Reading a binding surface on a DUF1934 domain protein, one substitution at a time

The surface covered here is mostly the exposed faces and edges of β-strands, joined by loops. It mixes oily and aromatic side chains with acidic ones, and its strand edges offer backbone groups for hydrogen bonding. It belongs to a DUF1934 domain-containing protein from Butyrivibrio, and the binder is a 65-residue miniprotein. Both the structures and the verdicts below are computed, not measured, so whether any of these designs binds is unknown.

Target sequence: MEKKANITVIGIHDRGESSPDTIESKGTCTWDVTDDGTNVIKGDEAKDESGEMVTTSFRITPTRIKMVRKGSFASVMVFEKGVDHVSTYNTPYGAMDMKVKTDILEVTEEKDHLCAHVKYVLEMDGQVTSNSDIKIDIESI

Starting binder sequence: MLKRRNVVPKIKKIDGKLIIAVFYFGKNPEKIEEIKKEIKEAAKKEYPDENFDDAETPVLRIELF

A model of the two together, with the target as the first chain:
Amino acid sequence: MEKKANITVIGIHDRGESSPDTIESKGTCTWDVTDDGTNVIKGDEAKDESGEMVTTSFRITPTRIKMVRKGSFASVMVFEKGVDHVSTYNTPYGAMDMKVKTDILEVTEEKDHLCAHVKYVLEMDGQVTSNSDIKIDIESI
Amino acid sequence: MLKRRNVVPKIKKIDGKLIIAVFYFGKNPEKIEEIKKEIKEAAKKEYPDENFDDAETPVLRIELF
């Protein structure tokens, strides 16, 4: 059954600068659970700083999270403990190889509340650019 | 080439001009001019036979999940 939910994403990103970068995003989404038990989260459309429409969606199971951003500089990130996932990040100046190395993935599933905790390392063209700690909280309205 | 882990450079030729595209994964815009200077100096050291004096250093600040 598809339902409306509140979504909060809190990211703490260590990018090698003097302090980690904390980013909080709050919004609304739809939450659906497939017949095989996959949580499908579709964020409502929003505008980025340039006015382009962006959507972010998640497919969440206890062992795997797939994040898809659509819009300018679209990206796909897959989180799975112990499995390095490689994708391509495209820019006007060429493509970079993006590798996500997941150290922690923990998912708590309840009827009206879905939480995920992900810790990962991001490599761009073979260079570690961040160590990140992400918490996703989804609560049905 | 650089000592900053959150900066990834790509050297390209576009229309015969050298460009050092700078992919910046940080959040401090006040550091951008310092980063451009550092990356140009590092490129000169790694490729001493190339002329980077007139190279453009476009910066893309990248925020991923």

In the starting model, binder residues R4, R5 and V7 pair with the target's Q127 through their backbones. Binder F23 packs on the target's T91 and M96, L60 on T91 and Y93, and N6, Y24 and N28 hydrogen-bond to E17. This design is the first incumbent; each step tests substitutions on the incumbent of the moment.

What happens if the binder takes V7I + G26Y, one in its first strand and one in a loop? The pair is predicted to destabilize the complex. I7 keeps the backbone hydrogen bond to the target's Q127. G26, which has only slight contact with R15 and E17, becomes a tyrosine packed on H13, R15 and I23. Meanwhile R5 loses its backbone bond to Q127 and N6 its bond to the backbone of R15. Perhaps the bulky ring disturbs its neighbors, but the two changes are not separated. The incumbent stays.

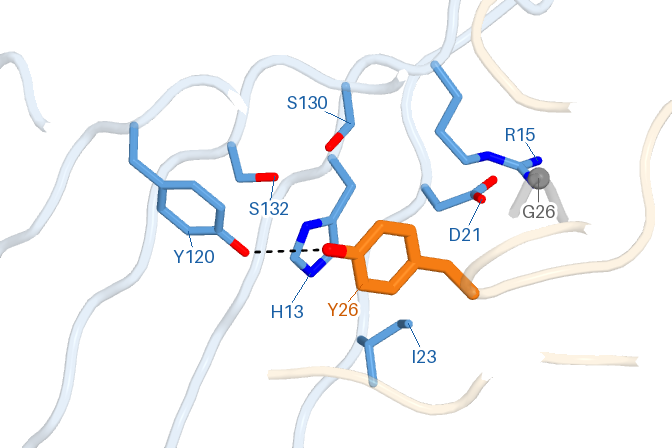
Close-up of G26Y, with the old side chain gray, the new one orange and the target's H13, R15, D21, I23, Y120, S130 and S132 blue. These views use one predicted model apiece and draw its polar contacts as dashes; a bond that most other predictions lack is treated as absent in the text.

How does the same strand position take a more polar residue, in V7T + K31Q? This step is predicted to be deleterious, so the incumbent holds. T7 still makes the backbone bond to Q127. K31, on the binder's first helix, sits at the margin of the target's E17, and Q31 has no steady contact. N28 also loses its hydrogen bond to E17. Removing a positive charge near an acidic residue may contribute, though V7T could matter as well.

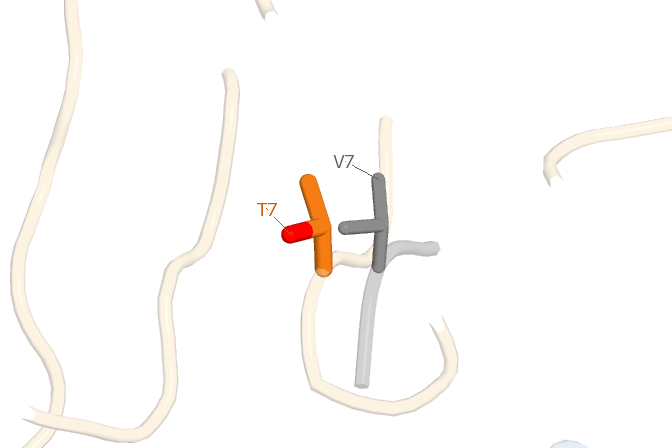
Close-up of V7T, where no target residue is close enough to be drawn.

Can two charges be given up at once, with K12L in the first strand and E63Q in a loop near the other end of the chain? The pair is predicted to be neutral, and the incumbent is kept. L12 packs on the target's Y93 just as K12 does, and Q63 touches I23, E49 and R69 only lightly, much like E63. With so little change in contact, a flat result is unsurprising.

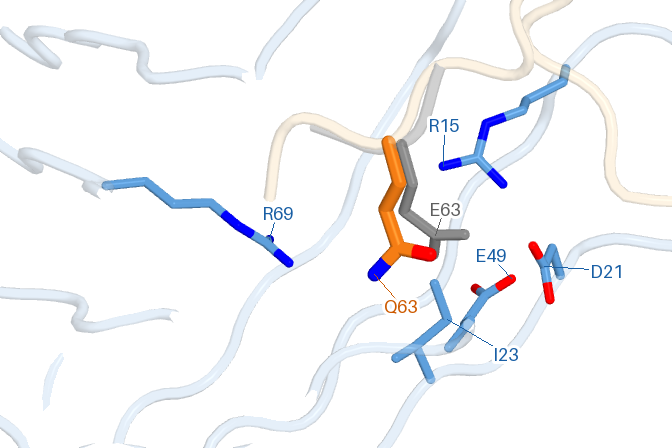
Close-up of E63Q beside the target's R15, D21, I23, E49 and R69.

What if acid replaces both a lysine and a leucine, in K27E + L60E? This too is predicted to be neutral, with no change of incumbent. K27, in a loop, packs on the target's D21, and E27 has no steady contact. L60, in the third strand, packs on T91 and Y93, while E60 only grazes Y93. Elsewhere F25 gains packing on R15 and L122, which may offset the losses.

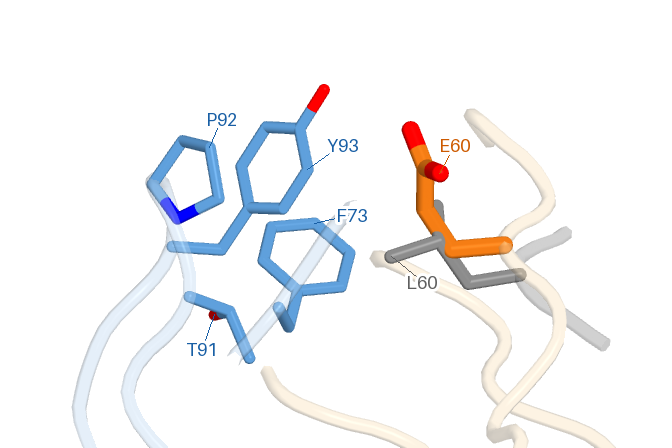
Close-up of L60E with the target's F73, T91, P92 and Y93.

Now two neighbors in the final loop change together: what does E63R + L64M do? It is predicted to stabilize the complex and becomes the new incumbent. E63 has only faint contact with I23 and R69. R63 forms a salt bridge with the target's D21, packs on I23 and E49, and makes a backbone bond to R15. M64 keeps L64's packing on Y89 and adds M98. A positive side chain plausibly suits this acidic corner, but the gain belongs to the pair.

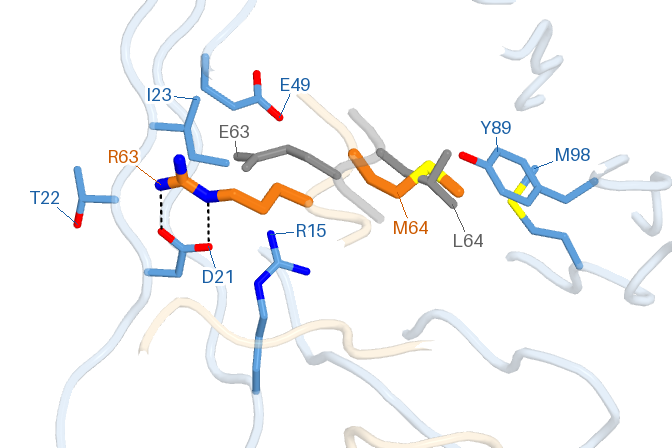
Close-up of L64M and E63R with the target's R15, D21, T22, I23, E49, Y89 and M98.

Consider N6D + F23N + E34K, spread over a loop, the second strand and the first helix. How does the complex respond? The trio is predicted to be strongly deleterious, and the incumbent remains. N6 hydrogen-bonds to the target's E17 and to the backbone of R15, F23 packs on T91 and M96, and E34 has no steady contact. The new model is too uncertain to show what replaces these contacts. Putting a small polar residue where an aromatic one packs is one likely problem.

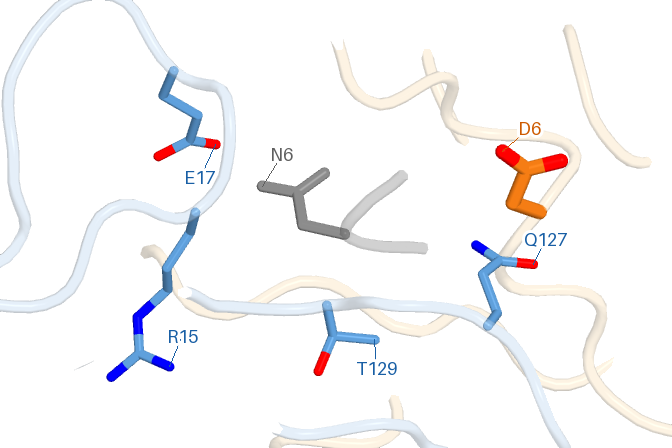
Close-up of N6D, laid onto the earlier design's pose, with the target's R15, E17, Q127 and T129.

Do the two arginines near the start of the binder matter, and can methionine stand in for phenylalanine? R4Y + R5A + F23M tests all three. The combination is predicted to destabilize the complex, so it is not carried forward. M23 still packs on T91 and M96 and adds Y93. Y4 barely meets Q127, however, and A5 gives up R5's hydrogen bonds to N131 and the backbone of D14. Alanine is too short and apolar to replace them, which may explain part of the drop.

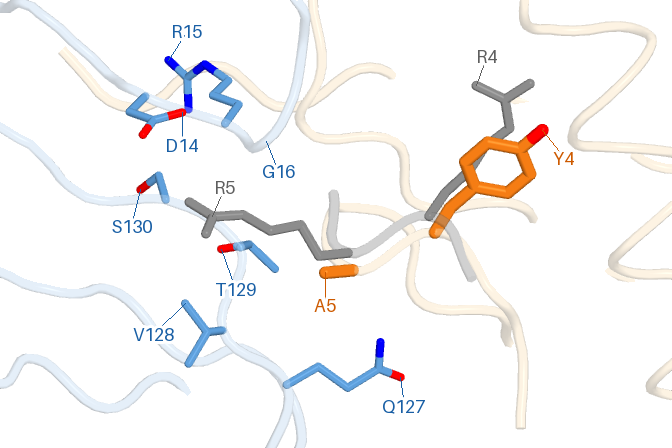
Close-up of R5A and R4Y with the target's D14, R15, G16, Q127, V128, T129 and S130.

What if position 23 loses its side chain altogether while two loop asparagines turn acidic, as in N6D + F23G + N28D? This is predicted to be deleterious, and the incumbent stands. G23 only brushes M96. D6 and D28 both lie near the target's E17, where N6 and N28 had hydrogen bonds, and Y24 loses its own bond to E17. Repulsion between like charges is a reasonable suspect, alongside the lost packing.

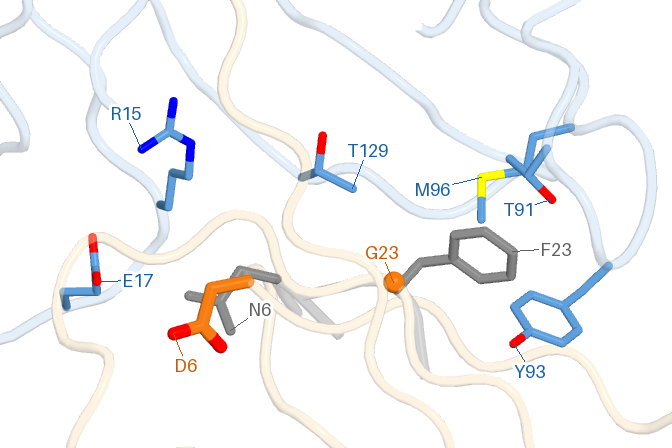
Close-up of N6D and F23G with the target's R15, E17, T91, Y93, M96 and T129.

How far can the aromatic patch be made polar? R4F + F23N + F25E changes two of its phenylalanines, along with R4. The result is predicted to be strongly destabilizing, so the incumbent is unchanged. F23 packs on T91 and M96. F25, in the loop that follows, packs on the target's M124 and T129 and makes a backbone bond to R15. No new contacts can be trusted in this model. Placing a charged glutamate against methionine is probably costly, but the three changes come together.

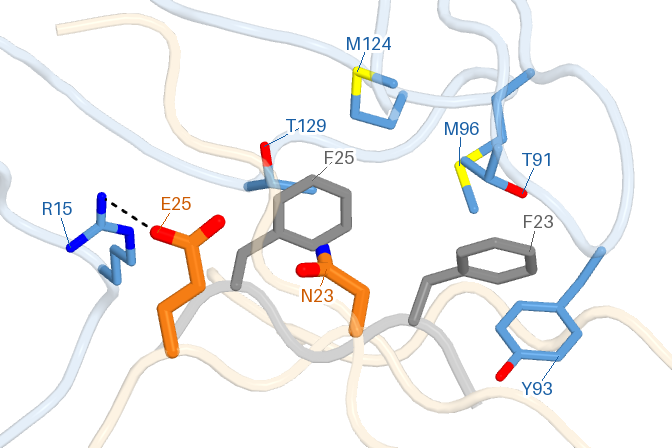
Close-up of F25E and F23N with the target's R15, T91, Y93, M96, M124 and T129.

Can acid be tolerated on the loops instead, with P58D + M64E? The pair is predicted to be neutral, leaving the incumbent in place. D58 keeps P58's packing on Y93 and adds a hydrogen bond to it. E64 gives up M98 but packs on the target's R69 and hydrogen-bonds to Y89. These new polar contacts may balance what is lost, including L60's packing on T91.

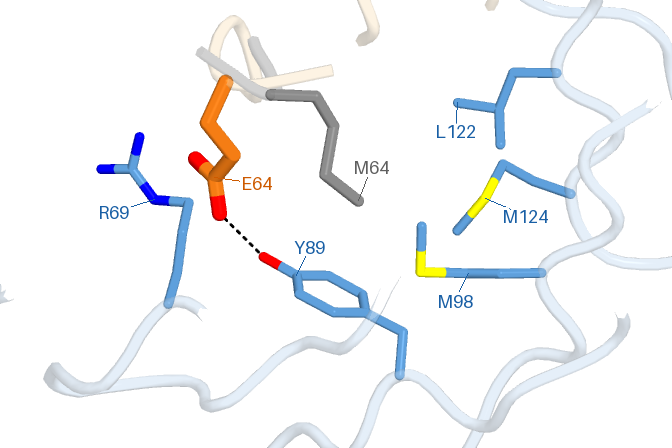
Close-up of M64E with the target's R69, Y89, M98, L122 and M124.

What do N6D + M64L do when position 23 is left alone? They are predicted to be neutral, and the incumbent is retained. D6 again lies near the like-charged E17 and loses N6's hydrogen bonds. L64 swaps firm packing on Y89 and M98 for light touches across several residues. Y24 also loses its bond to E17. The contacts look poorer, and they don't explain why the prediction holds level.

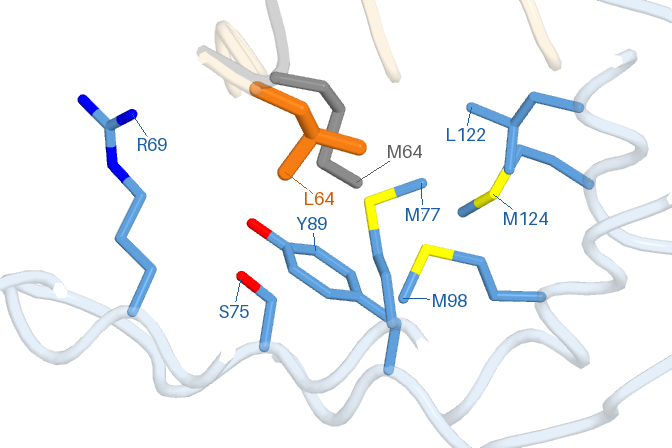
Close-up of M64L with the target's R69, S75, M77, Y89, M98, L122 and M124.

Next, K12I + M64L + F65Q alters the first strand and the end of the chain. Does the complex gain or lose? It is predicted to gain, and this becomes the incumbent. I12 still packs on Y93, and L64 packs on M77 with a backbone bond to R15. F65 packs on H13, M67, F79 and I134. Q65 instead hydrogen-bonds to the target's H13 and to the backbone of I23, and regains a backbone bond to Y120. Glutamine's polar side chain may suit these partners, but the credit is shared.

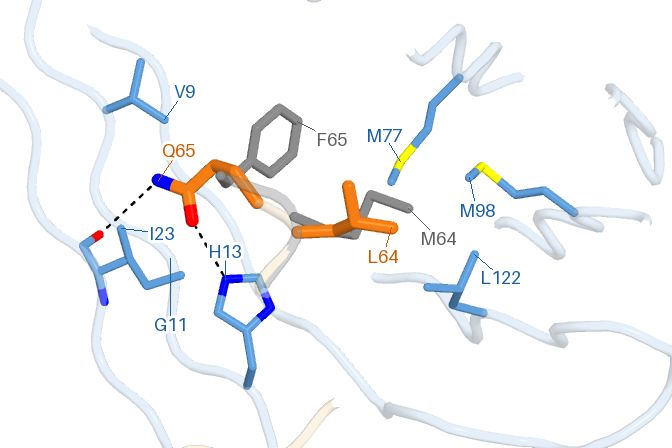
Close-up of F65Q and M64L with the target's V9, G11, H13, I23, M77, M98 and L122.

Would the end of the chain do better with oilier residues, as in R63I + Q65L? The pair is predicted to be deleterious, so the incumbent stays. I63 barely touches R69, whereas R63 has salt bridges with the target's D21 and E49. L65 packs widely, on V9, F58, M67, F79 and I134, but loses Q65's side-chain hydrogen bonds. An uncharged isoleucine cannot replace the salt bridges, which likely accounts for some of the fall.

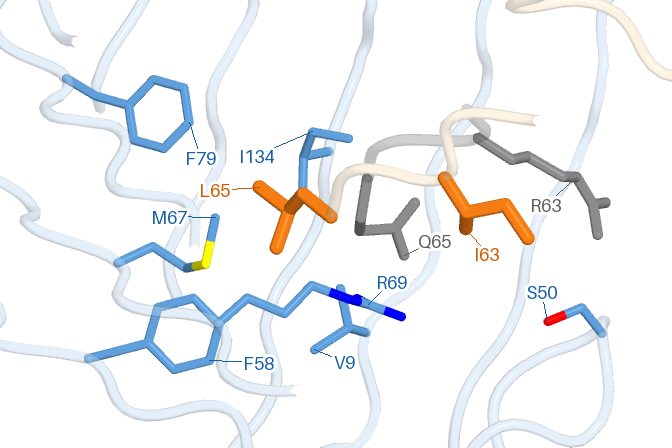
Close-up of Q65L and R63I with the target's V9, S50, F58, M67, R69, F79 and I134.

How does N6D fare beside a quiet helix change, in N6D + I39V? This is predicted to be beneficial, and the design becomes the incumbent. D6 packs on E17 despite the like charge, and the bonds N6 made are gone. Position 39 has no steady target contact before or after. Elsewhere, R5 gains a salt bridge with the target's D14, an attraction of opposite charges that may help. The direct contacts of the two substitutions do not explain the gain.

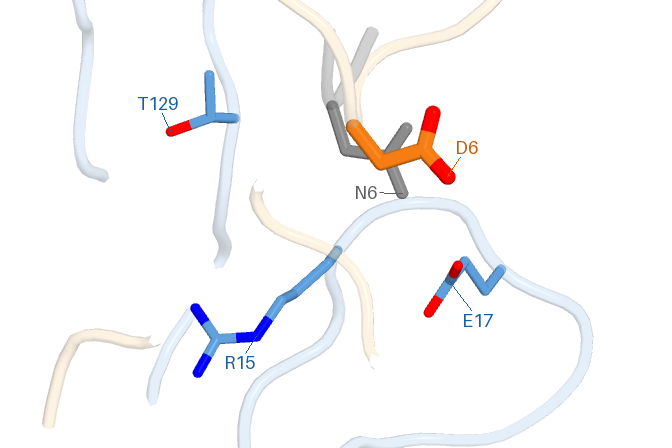
Close-up of N6D with the target's R15, E17 and T129.

What does F23N do when its only partner is E34K, on the helix? The pair is predicted to be strongly deleterious, and the incumbent is kept. N23 retains packing on M96 but loses T91 and Y93, while position 34 has no steady target contact in either form. R5 and V8 also lose contacts with Q127. The loss of a large aromatic side chain is the likelier cause, though E34K is never tested apart.

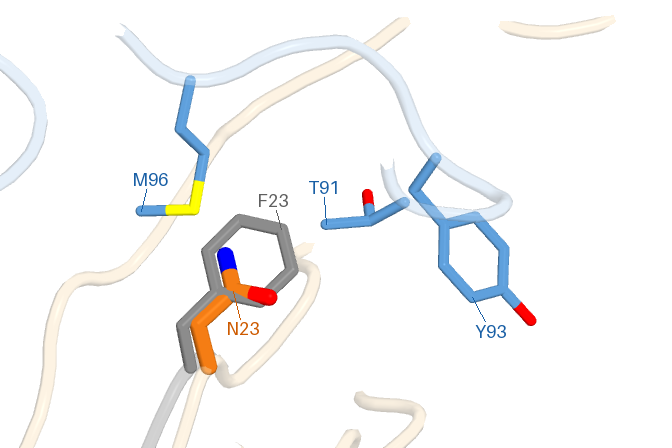
Close-up of F23N with the target's T91, Y93 and M96.

Could arginine at position 28 pair with the target's acidic E17? N28R + I62V tests that, along with a trimmed loop residue. It is predicted to be strongly destabilizing, so nothing is carried forward. R28 finds no steady contact, and N28's hydrogen bond to E17 disappears. V62 still packs on Y89. R5 also loses its side-chain bonds to D14. These losses fit the direction of the result but not clearly its size.

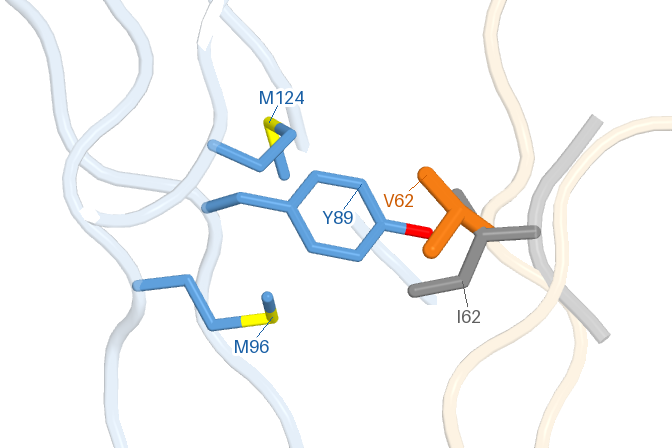
Close-up of I62V with the target's Y89, M96 and M124.

What if both ends lose a positive charge, through R4M + R63Q? The complex is predicted to be destabilized, and the incumbent remains. M4 barely meets Q127, where R4 makes a backbone bond. Q63 packs on D48 and forms a backbone bond to R69, but gives up the salt bridges with D21 and E49. Neutral glutamine cannot form those, a likely part of the cost, even though K27 picks up a salt bridge with E49.

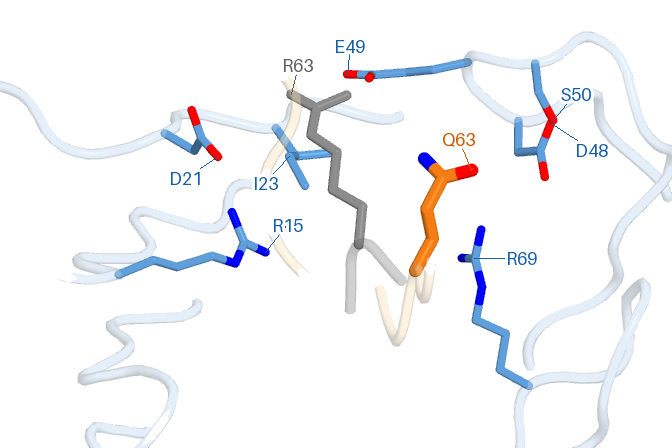
Close-up of R63Q with the target's R15, D21, I23, D48, E49, S50 and R69.

And does a larger aromatic residue suit the third strand, in R4M + L60Y? The pair is predicted to be strongly deleterious, and the incumbent stands. This time M4 keeps the backbone bond to Q127. Y60 packs on F73 and Y93, where L60 packs on F73 and T91. R5 loses its salt bridge with D14, and F23 its packing on Y93. Tyrosine's extra bulk may fit poorly, but the contacts do not account for so large a drop.

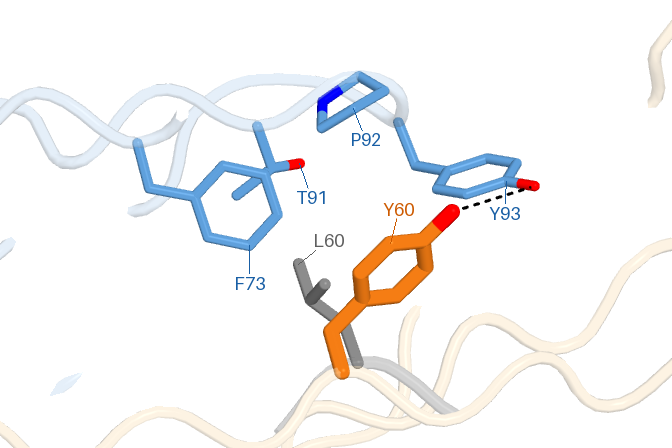
Close-up of L60Y with the target's F73, T91, P92 and Y93.

The overall best is therefore the design that came from N6D + I39V. It differs from the start by N6D, K12I, I39V, E63R and F65Q, with position 64 back to leucine, and is predicted to be far better than the start.

Final binder sequence: MLKRRDVVPKIIKIDGKLIIAVFYFGKNPEKIEEIKKEVKEAAKKEYPDENFDDAETPVLRIRLQ

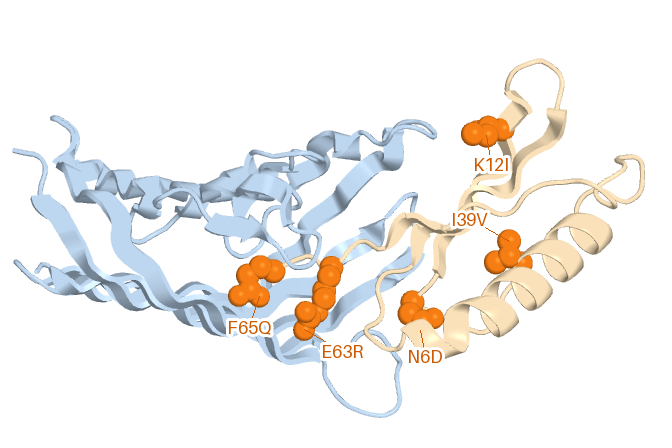
The whole final complex, with the target pale blue, the binder pale orange and the side chains that differ from the start shown as orange spheres.

What does this target want from a binder? The predictions favor a large apolar side chain at position 23, against T91, Y93 and M96. Asparagine there goes with a large loss every time, and glycine and methionine with plain ones, always in company. F25 seems worth keeping apolar too, on the evidence of one combination. Position 63 favors arginine, facing D21 and E49: it arrives with a gain, and replacing it with isoleucine or glutamine accompanies a loss. Position 65 favors glutamine, which can hydrogen-bond to H13 and I23, over phenylalanine or leucine.

Near the start of the chain, R5 reaches D14 and N131, and R4 and V7 pair with Q127 through their backbones; every combination that changes one of these three is predicted to fare worse. Position 12 accepts an apolar residue against Y93, and position 64 tolerates leucine, methionine or glutamate. Asparagine at 28 looks better than aspartate or arginine. Position 6 is less clear, since aspartate appears in losing, level and winning combinations.

What the predictions warn against is polar or missing side chains at 23, loss of the positive charge at 63, and tyrosine at 26 or 60. Because nearly every step joins several substitutions, these are leanings to test one at a time, not settled rules.